# Recognition of a bacterial DNA-binding protein by a minibinder

The starting design was a 67-residue minibinder that lay with its second strand paired to a strand of the target, a DNA-binding protein from Actinomycetota, and its first helix against a nearby loop.

Target sequence: MAFRKAVQRLTTPVDELDREDLAAFCSARGFVPIPSIEPRTRVSTGGEVRSVRIVPRAGAPALEVTFSDGNASATAVFLGRRKIAGMAAGRKLAVTGMVALDGKQLMLYNPEYTFIG

Starting design: MELDVYFYLKNDSGEYILLLIVVFDVPEDITEEEIEAYIAEAFEAFYEQFPEAKGNPEKIKIRVELR

Predicted structure:
């Protein structure tokens, strides 16, 4: 088990090509583009999961899932959950719910979701 | 203060892919023994979410941060 704090980072050139493909995928499905989302609106959007976090919120676990549509990212927060089977980086996701702004991050709390593919 | 435990899994290409970040609220005077206990708890959460990693612990790398 590695105890060092050094980290191996992902490269960026492949991300640029994947970004264009991801943007086309999301556009073809009719997802609201994340850059155009206004806080305090209900949207149907989606993208590819980039990270999954388990975070304490008010004394209970929350699963925070950050996804990208190729243009920007947003975070789905599932309160009271430590696990959603199949939720992992690389998974395509459709998300529907009310959007809030937390600092500079767009957040959807307990949204409806569907895995794509 | 937050204790963040990052979990990476080595893919077939030899690249480490970040799969999960487990975050704890911890006291500022946390001891090394207590940090080790939180890391063990984080491993339980990681294996619960990604049970396929259980058979290949050598492919797991972690990063630990206090924030």
């Amino acid at each position: 088990m590695a105890f060092r704090k050094a980290v191996q980072r992902l490269t960026t050139p492949v991300d640029e090509l994947d970004r264009e493909d991801l943007a086309a995928f999301c556009s073809a499905r009719g997802f609201v583009p994340i850059p155009s989302i206004e806080p305090r609106t209900r949207v149907s959007t989606g993208g590819e999961v980039r990270s999954v976090r388990i975070v304490p919120r008010a004394g209970a676990p929350a699963l925070e899932v950050t996804f990208s549509d190729g243009n920007a990212s947003a975070t789905a927060v599932f309160l009271g959950r430590r696990k959603i089977a199949g939720m992992a980086a690389g998974r395509k996701l459709a998300v529907t719910g009310m959007v809030a702004l937390d600092g500079k991050q767009l957040m959807l709390y307990n949204p409806e979701y569907t895995f794509i593919g | 203060m937050e204790l963040d435990v990052y979990f990476y899994l080595k893919n077939d290409s030899g690249e480490y892919i970040l799969l999960l970040i487990v975050v704890f609220d911890v006291p500022e005077d946390i001891t090394e023994e207590e940090i080790e206990a939180y890391i063990a708890e984080a491993f339980e959460a990681f294996y619960e979410q990604f049970p396929e990693a259980k058979g290949n612990p050598e492919k797991i790398k972690i990063r630990v941060e206090l924030r």

Binder Ile21 formed backbone hydrogen bonds with target Val52 and Ile54, binder Val23 continued the pairing at Ile54, and binder Leu20 rested against both target residues. At the loop, binder Gln49 hydrogen-bonded to the backbone of target Ile84 and Met87, while binder Phe50 covered target Ala88. All structures and binding changes described here were computed rather than measured.

## 1. Glu15Arg/Ile21Thr/Phe24Ser

Besides pairing its backbone, binder Ile21 leaned on target Arg53. Binder Phe24 grazed target Pro56, and Glu15 had no lasting contact. Predicted binding improved, and this variant became the working design. Thr21 kept the same contacts, plausibly because threonine, like isoleucine, is β-branched and suits a strand. No new contact explained the gain.

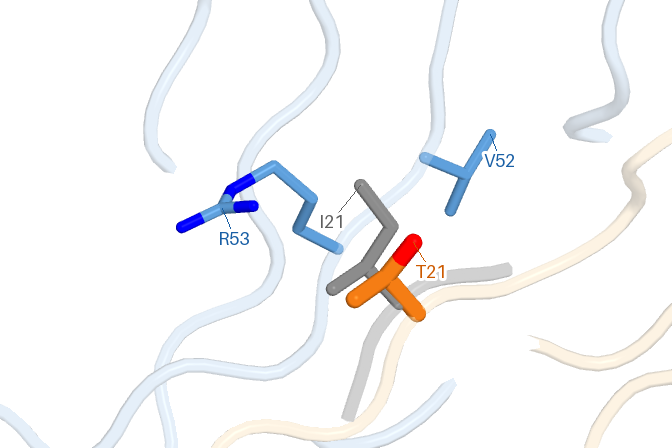
Ile21Thr beside target Val52 and Arg53, with the old side chain gray, the new one orange and target residues blue. These views use one predicted model apiece and draw its polar contacts as dashes; the text goes by what most predictions agree on, which may be fewer bonds.

## 2. Leu18His/Thr21Tyr/Val22Tyr

Binder Thr21 held the strand pairing, while Leu18 and Val22 brushed target Ala89 and Ile54, respectively. Predicted affinity was far lower, and the working design was kept. The variant could not be placed reliably; adjacent tyrosines may have been too bulky for the paired strands.

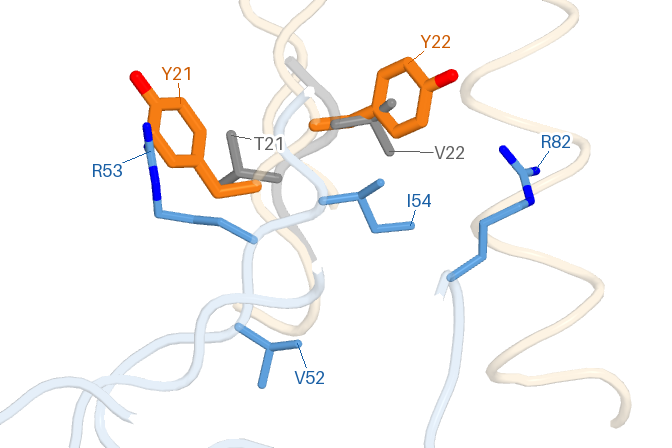
Thr21Tyr/Val22Tyr laid onto the earlier pose, with target Val52, Arg53, Ile54 and Arg82.

## 3. Thr21Tyr/Gln49Asp/Phe50Leu

Binder Thr21 lay along the target strand, while Gln49 and Phe50 held the target loop. The variant greatly underperformed in silico and was dropped. No dependable pose emerged. Aspartate is shorter than glutamine and lacks its hydrogen-bond donor, which could have loosened the loop, though Tyr21 was again a suspect.

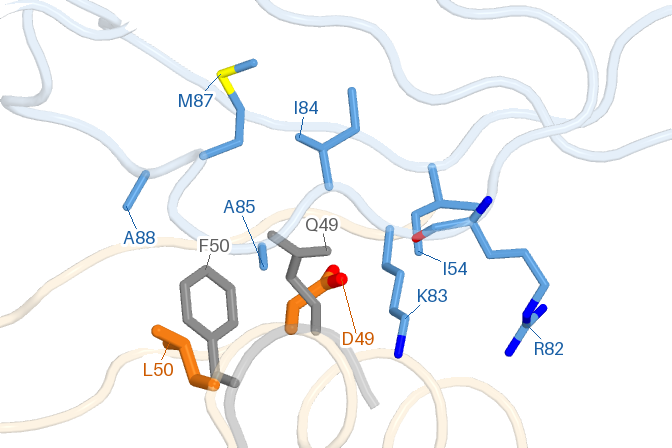
Gln49Asp/Phe50Leu laid onto the earlier pose, near target Lys83, Ile84, Met87 and Ala88.

## 4. Asp25Leu/Glu48Gln/Phe50Ser

Binder Glu48 formed a salt bridge with target Arg82, Phe50 covered target Ala88, and Asp25 skimmed target Pro56. Predicted binding was reduced, so the working design stood. Leu25 settled against target Pro56, but neutral Gln48 lost the salt bridge and small Ser50 lost contact. The losses at the loop apparently outweighed the added packing.

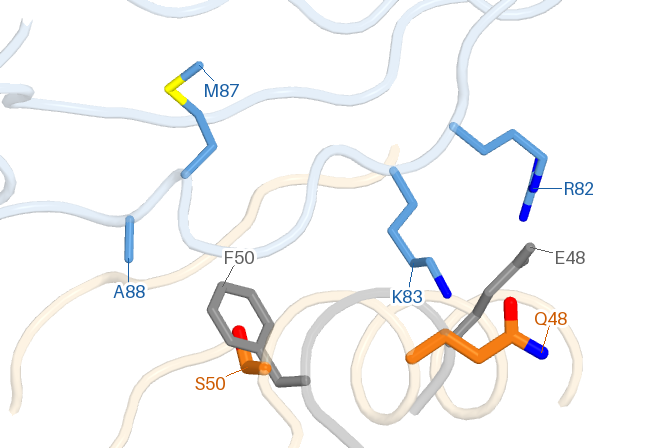
Glu48Gln/Phe50Ser with target Arg82, Lys83, Met87 and Ala88.

## 5. Leu20Met/Thr21Tyr/Phe43Leu/Lys54Ala

Binder Leu20 and Thr21 engaged target Val52 through Ile54, whereas the binder's Phe43 and Lys54 had no stable contact. Modelled affinity was much lower, and the variant was discarded. Its placement was uncertain, as with every Tyr21 variant, although that replacement was never tested alone.

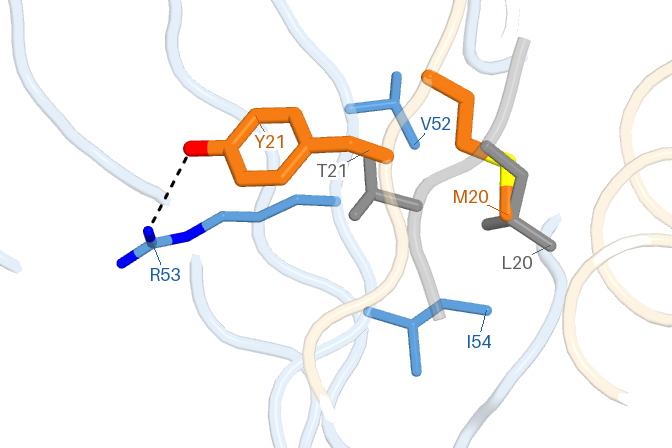
Leu20Met/Thr21Tyr with target Val52, Arg53 and Ile54.

## 6. Leu20Glu/Ala45Ser/Glu48Leu/Gln49Arg

Binder Leu20 met the target strand, Ala45 lightly touched target Ile54 and Arg82, and Glu48 and Gln49 bonded to the target loop. Predicted binding was sharply reduced, and nothing was carried forward. The pose was unresolved. A charge beside hydrophobic target Val52 and Ile54 was probably costly, as was removing the salt-bridging carboxylate.

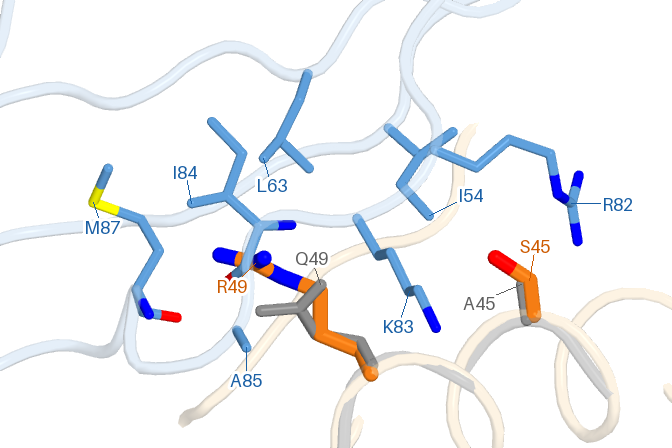
Ala45Ser/Gln49Arg laid onto the earlier pose, near target Ile54, Arg82, Lys83 and Met87.

## 7. Leu20Ile/Thr21Ile/Ala45Tyr

Binder Leu20 and Thr21 lay against the target strand, with Ala45 just reaching target Ile54 and Arg82. This variant underperformed by a wide margin in silico and was set aside. It had no reliable pose. Since Ile21 had paired normally in the starting design, altered branching at position 20 or bulk at 45 seemed likelier causes.

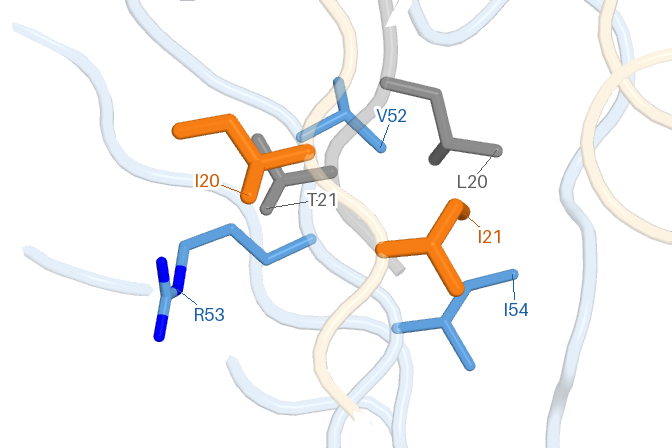
Leu20Ile/Thr21Ile laid onto the earlier pose, with target Val52, Arg53 and Ile54.

## 8. Leu20Phe/Ser24Leu/Glu48Met

Binder Leu20 contacted target Val52 through Ile54, Ser24 grazed target Pro56, and Glu48 paired with target Arg82. Predicted affinity was far lower, leaving the working design in place. The pose shifted: Phe20 also reached target Leu63, and binder Leu9 and Ile17 met target Thr11. Met48 touched target Arg82 but could not form a salt bridge. The extra contact apparently did not compensate.

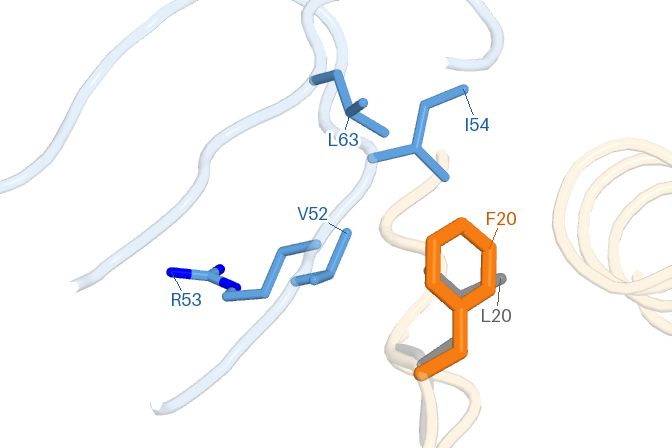
Leu20Phe with target Val52, Arg53, Ile54 and Leu63, the old binder laid onto the new pose.

## 9. Leu20Val/Ser24Pro/Phe50Tyr

Binder Leu20 rested on the target strand, Ser24 near target Pro56, and Phe50 on target Ala88. Computed binding was greatly reduced, and the variant was dropped. No trustworthy pose remained. Valine has less reach than leucine, and proline, lacking a backbone NH, may have distorted the pairing strand.

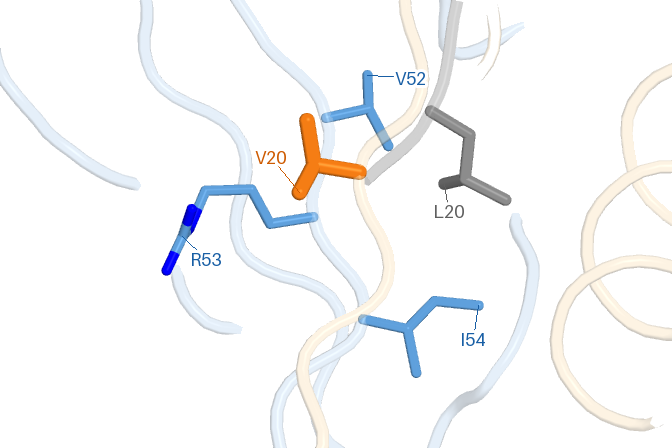
Leu20Val laid onto the earlier pose, with target Val52, Arg53 and Ile54.

## 10. Leu20Met/Ala45Tyr/Gln49Leu

Binder Leu20 and, marginally, Ala45 contacted target Ile54, while Gln49 bonded to the target loop. The working design far outperformed this variant in silico and was retained. The new complex was poorly defined. A leucine side chain cannot reproduce glutamine's hydrogen bonds, which may have contributed.

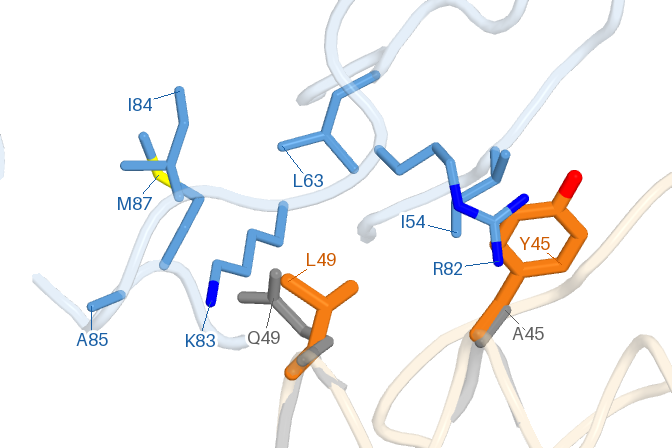
Ala45Tyr/Gln49Leu laid onto the earlier pose, near target Ile54, Arg82, Ile84 and Met87.

## 11. Thr21Ile/Ala45Pro/Gln49Arg

Binder Thr21 paired with the target strand, Ala45 brushed target Ile54 and Arg82, and Gln49 bridged target Ile84 and Met87. Predicted affinity was much lower, and the variant was rejected. Ile21 kept the pairing, but Arg49 bonded to target Met87 without Ile84. The pose shifted, separating binder Glu48 from target Lys83 and binder Phe50 from target Ala88. Proline in the helix or the longer arginine could have caused the movement.

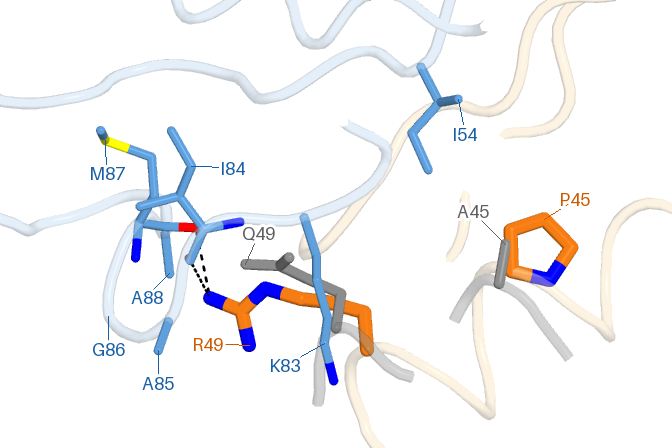
Ala45Pro/Gln49Arg with target Ile54 and Lys83 through Ala88.

## 12. Glu2Lys/Ala37Glu/Lys54Ala

Binder Glu2, in the first strand, and Ala37 and Lys54, in the first and second helices, had no lasting contact with the target. Predicted binding improved, making this the working design. The new residues also stayed clear of the target, so contacts did not explain the gain; an effect on the binder's own fold was possible.

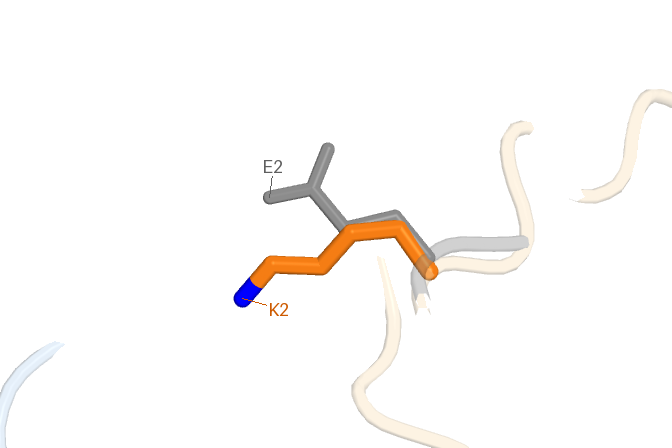
Glu2Lys, with no target residue close enough to be drawn.

## 13. Leu20Ile/Ser24Phe/Gln49Ile/Glu58Asp

Binder Leu20 and Gln49 engaged the target's strand and loop, Ser24 skimmed target Pro56, and Glu58 had no steady partner. Modelled binding was strongly reduced, and the variant was discarded. Its pose was indeterminate, perhaps because strand packing was reshaped just as the loop-binding amide was removed.

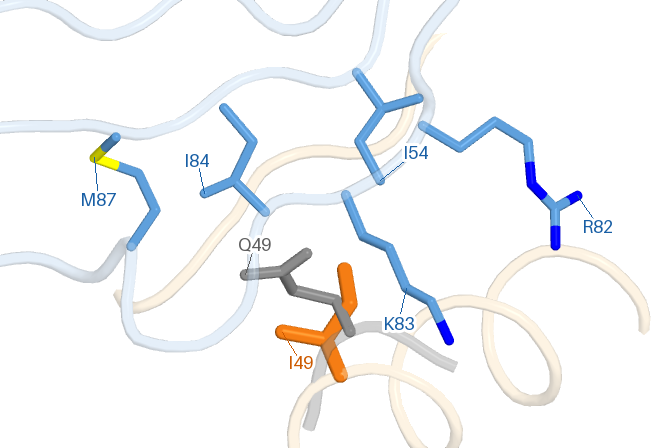
Gln49Ile with target Ile54, Arg82, Lys83, Ile84 and Met87.

## 14. Val23Gln/Ala45Tyr/Gln49Asn/Phe50Ile

Binder Val23 lay against target Val55 and Pro56, Ala45 grazed target Ile54, and Gln49 and Phe50 held the target loop. Predicted affinity was far lower, so the working design remained. No reliable placement was found. Asparagine keeps an amide but may have been too short, although the other replacements disturbed both contact regions as well.

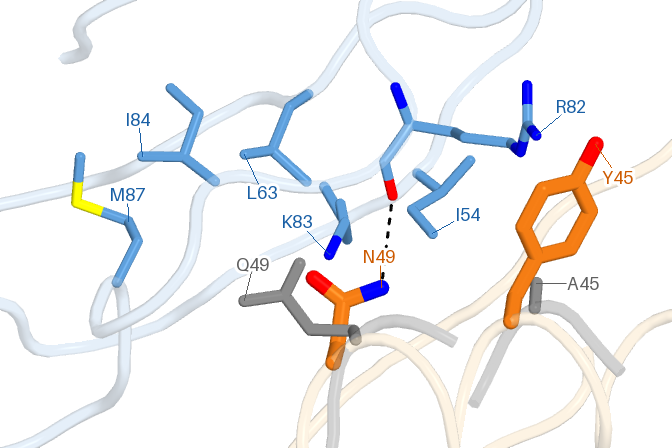
Ala45Tyr/Gln49Asn near target Ile54, Arg82, Ile84 and Met87.

## 15. Asn11Asp/Arg15Ser/Leu20Asn/Ser24Phe

Binder Leu20 sat against target Val52 and Ile54, Ser24 brushed target Pro56, and Asn11 and Arg15 lacked steady contacts. The variant underperformed severely in silico and was dropped. Its position on the target was uncertain. Polar Asn20 was probably a poor match for the hydrophobic patch.

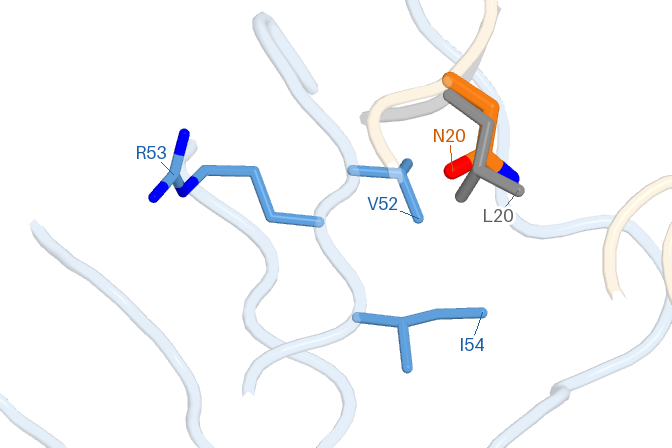
Leu20Asn laid onto the earlier pose, with target Val52, Arg53 and Ile54.

## 16. Leu20Ile/Ala45Met/Gln49Val

Binder Leu20 spanned target Val52 and Ile54, Ala45 just reached the latter, and Gln49 bonded to the target loop. Predicted binding was greatly reduced, and the variant was not kept. Ile20 lost target Ile54, and Val49 lost the loop hydrogen bonds. These losses seemingly outweighed gains that included Met45 against target Ile54 and Arg82 and a salt bridge from binder Asp4 to target Arg53.

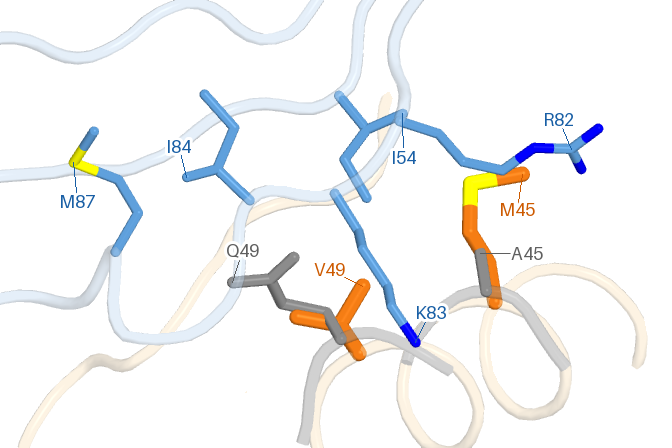
Ala45Met/Gln49Val with target Ile54, Arg82, Lys83, Ile84 and Met87.

## 17. Leu19Ile/Glu48Leu/Arg67Phe

Binder Leu19 grazed target Val52, Glu48 paired with target Arg82, and Arg67 lay near the similarly charged target Arg53. Computed affinity was lower, and the working design stood. The pose shifted. Phe67 removed the like-charge approach, but Leu48 gave up the salt bridge, probably the more important interaction.

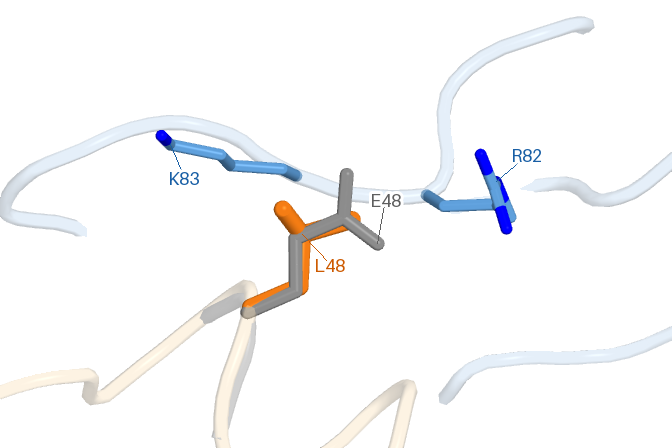
Glu48Leu with target Arg82 and Lys83, the old binder laid onto the new pose.

## 18. Leu18Val/Thr21Ser/Arg67Leu

Binder Leu18 skimmed target Ala89, while Thr21 touched target Arg53 and Arg67 lay near it. Predicted binding was sharply reduced, and the variant was rejected. Ser21 kept the pairing, Val18 and Leu67 had no lasting contacts, and binder Val22 settled against target Ile54. These small changes did not explain the loss, though serine's weaker preference for strands may have mattered.

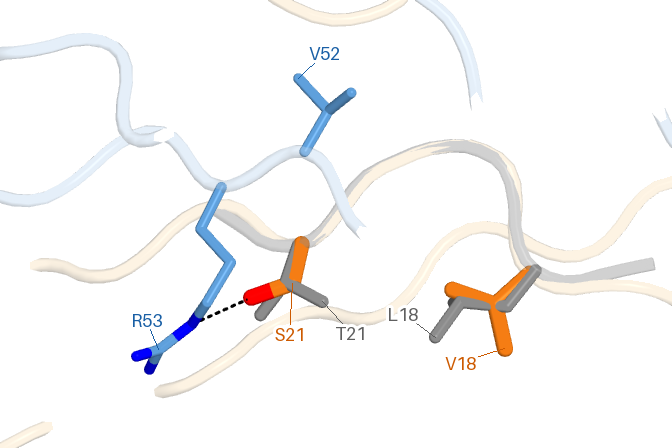
Leu18Val/Thr21Ser with target Val52 and Arg53, the old binder laid onto the new pose.

## 19. Leu9Glu/Leu19Arg/Phe43Tyr/Ile60Val

Binder Leu19 lightly touched target Val52; Leu9, Phe43 and Ile60 had no steady target contact. The variant outperformed the working design in silico and replaced it. Arg19 brushed target Val52 and Ala88, while the others stayed out of contact. So faint an addition did not clearly explain the improvement.

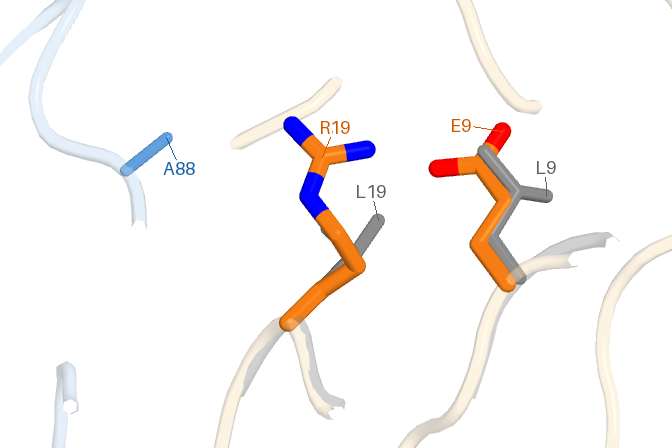
Leu9Glu/Leu19Arg with target Ala88.

## The final design and the target's preferences

Variant 19 was the best overall, combining its replacements with those of variants 1 and 12. Its predicted affinity was far higher than the starting design's, and its interface was modelled with confidence.

Final design: MKLDVYFYEKNDSGRYILRLTVVSDVPEDITEEEIEEYIAEAYEAFYEQFPEAAGNPEKVKIRVELR

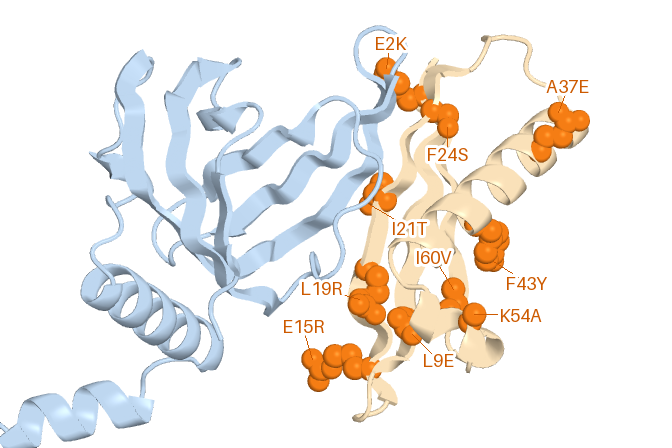
The final complex, with the target pale blue, the binder pale orange and side chains that differ from the start as orange spheres.

The predictions favored preserving the strand pairing and loop contacts while varying mostly peripheral positions. Because replacements always came in groups, individual preferences remain inferences.

On the binder strand, they favored leucine at 20 against target Val52 and Ile54, with β-branched threonine at 21 and valine at 23 carrying the backbone pairing. At the target loop, they favored binder Gln49 for hydrogen bonds to the Ile84 and Met87 backbone, acidic Glu48 opposite target Arg82, and aromatic Phe50 over target Ala88, with a small alanine at binder position 45.

Every variant that altered binder position 20, 45, 48, 49 or 50 underperformed in silico, even when it added contacts. The predictions also argued against tyrosine at 21, proline in the contacting strand or helix, and trading the polar bonds at the loop for hydrophobic bulk.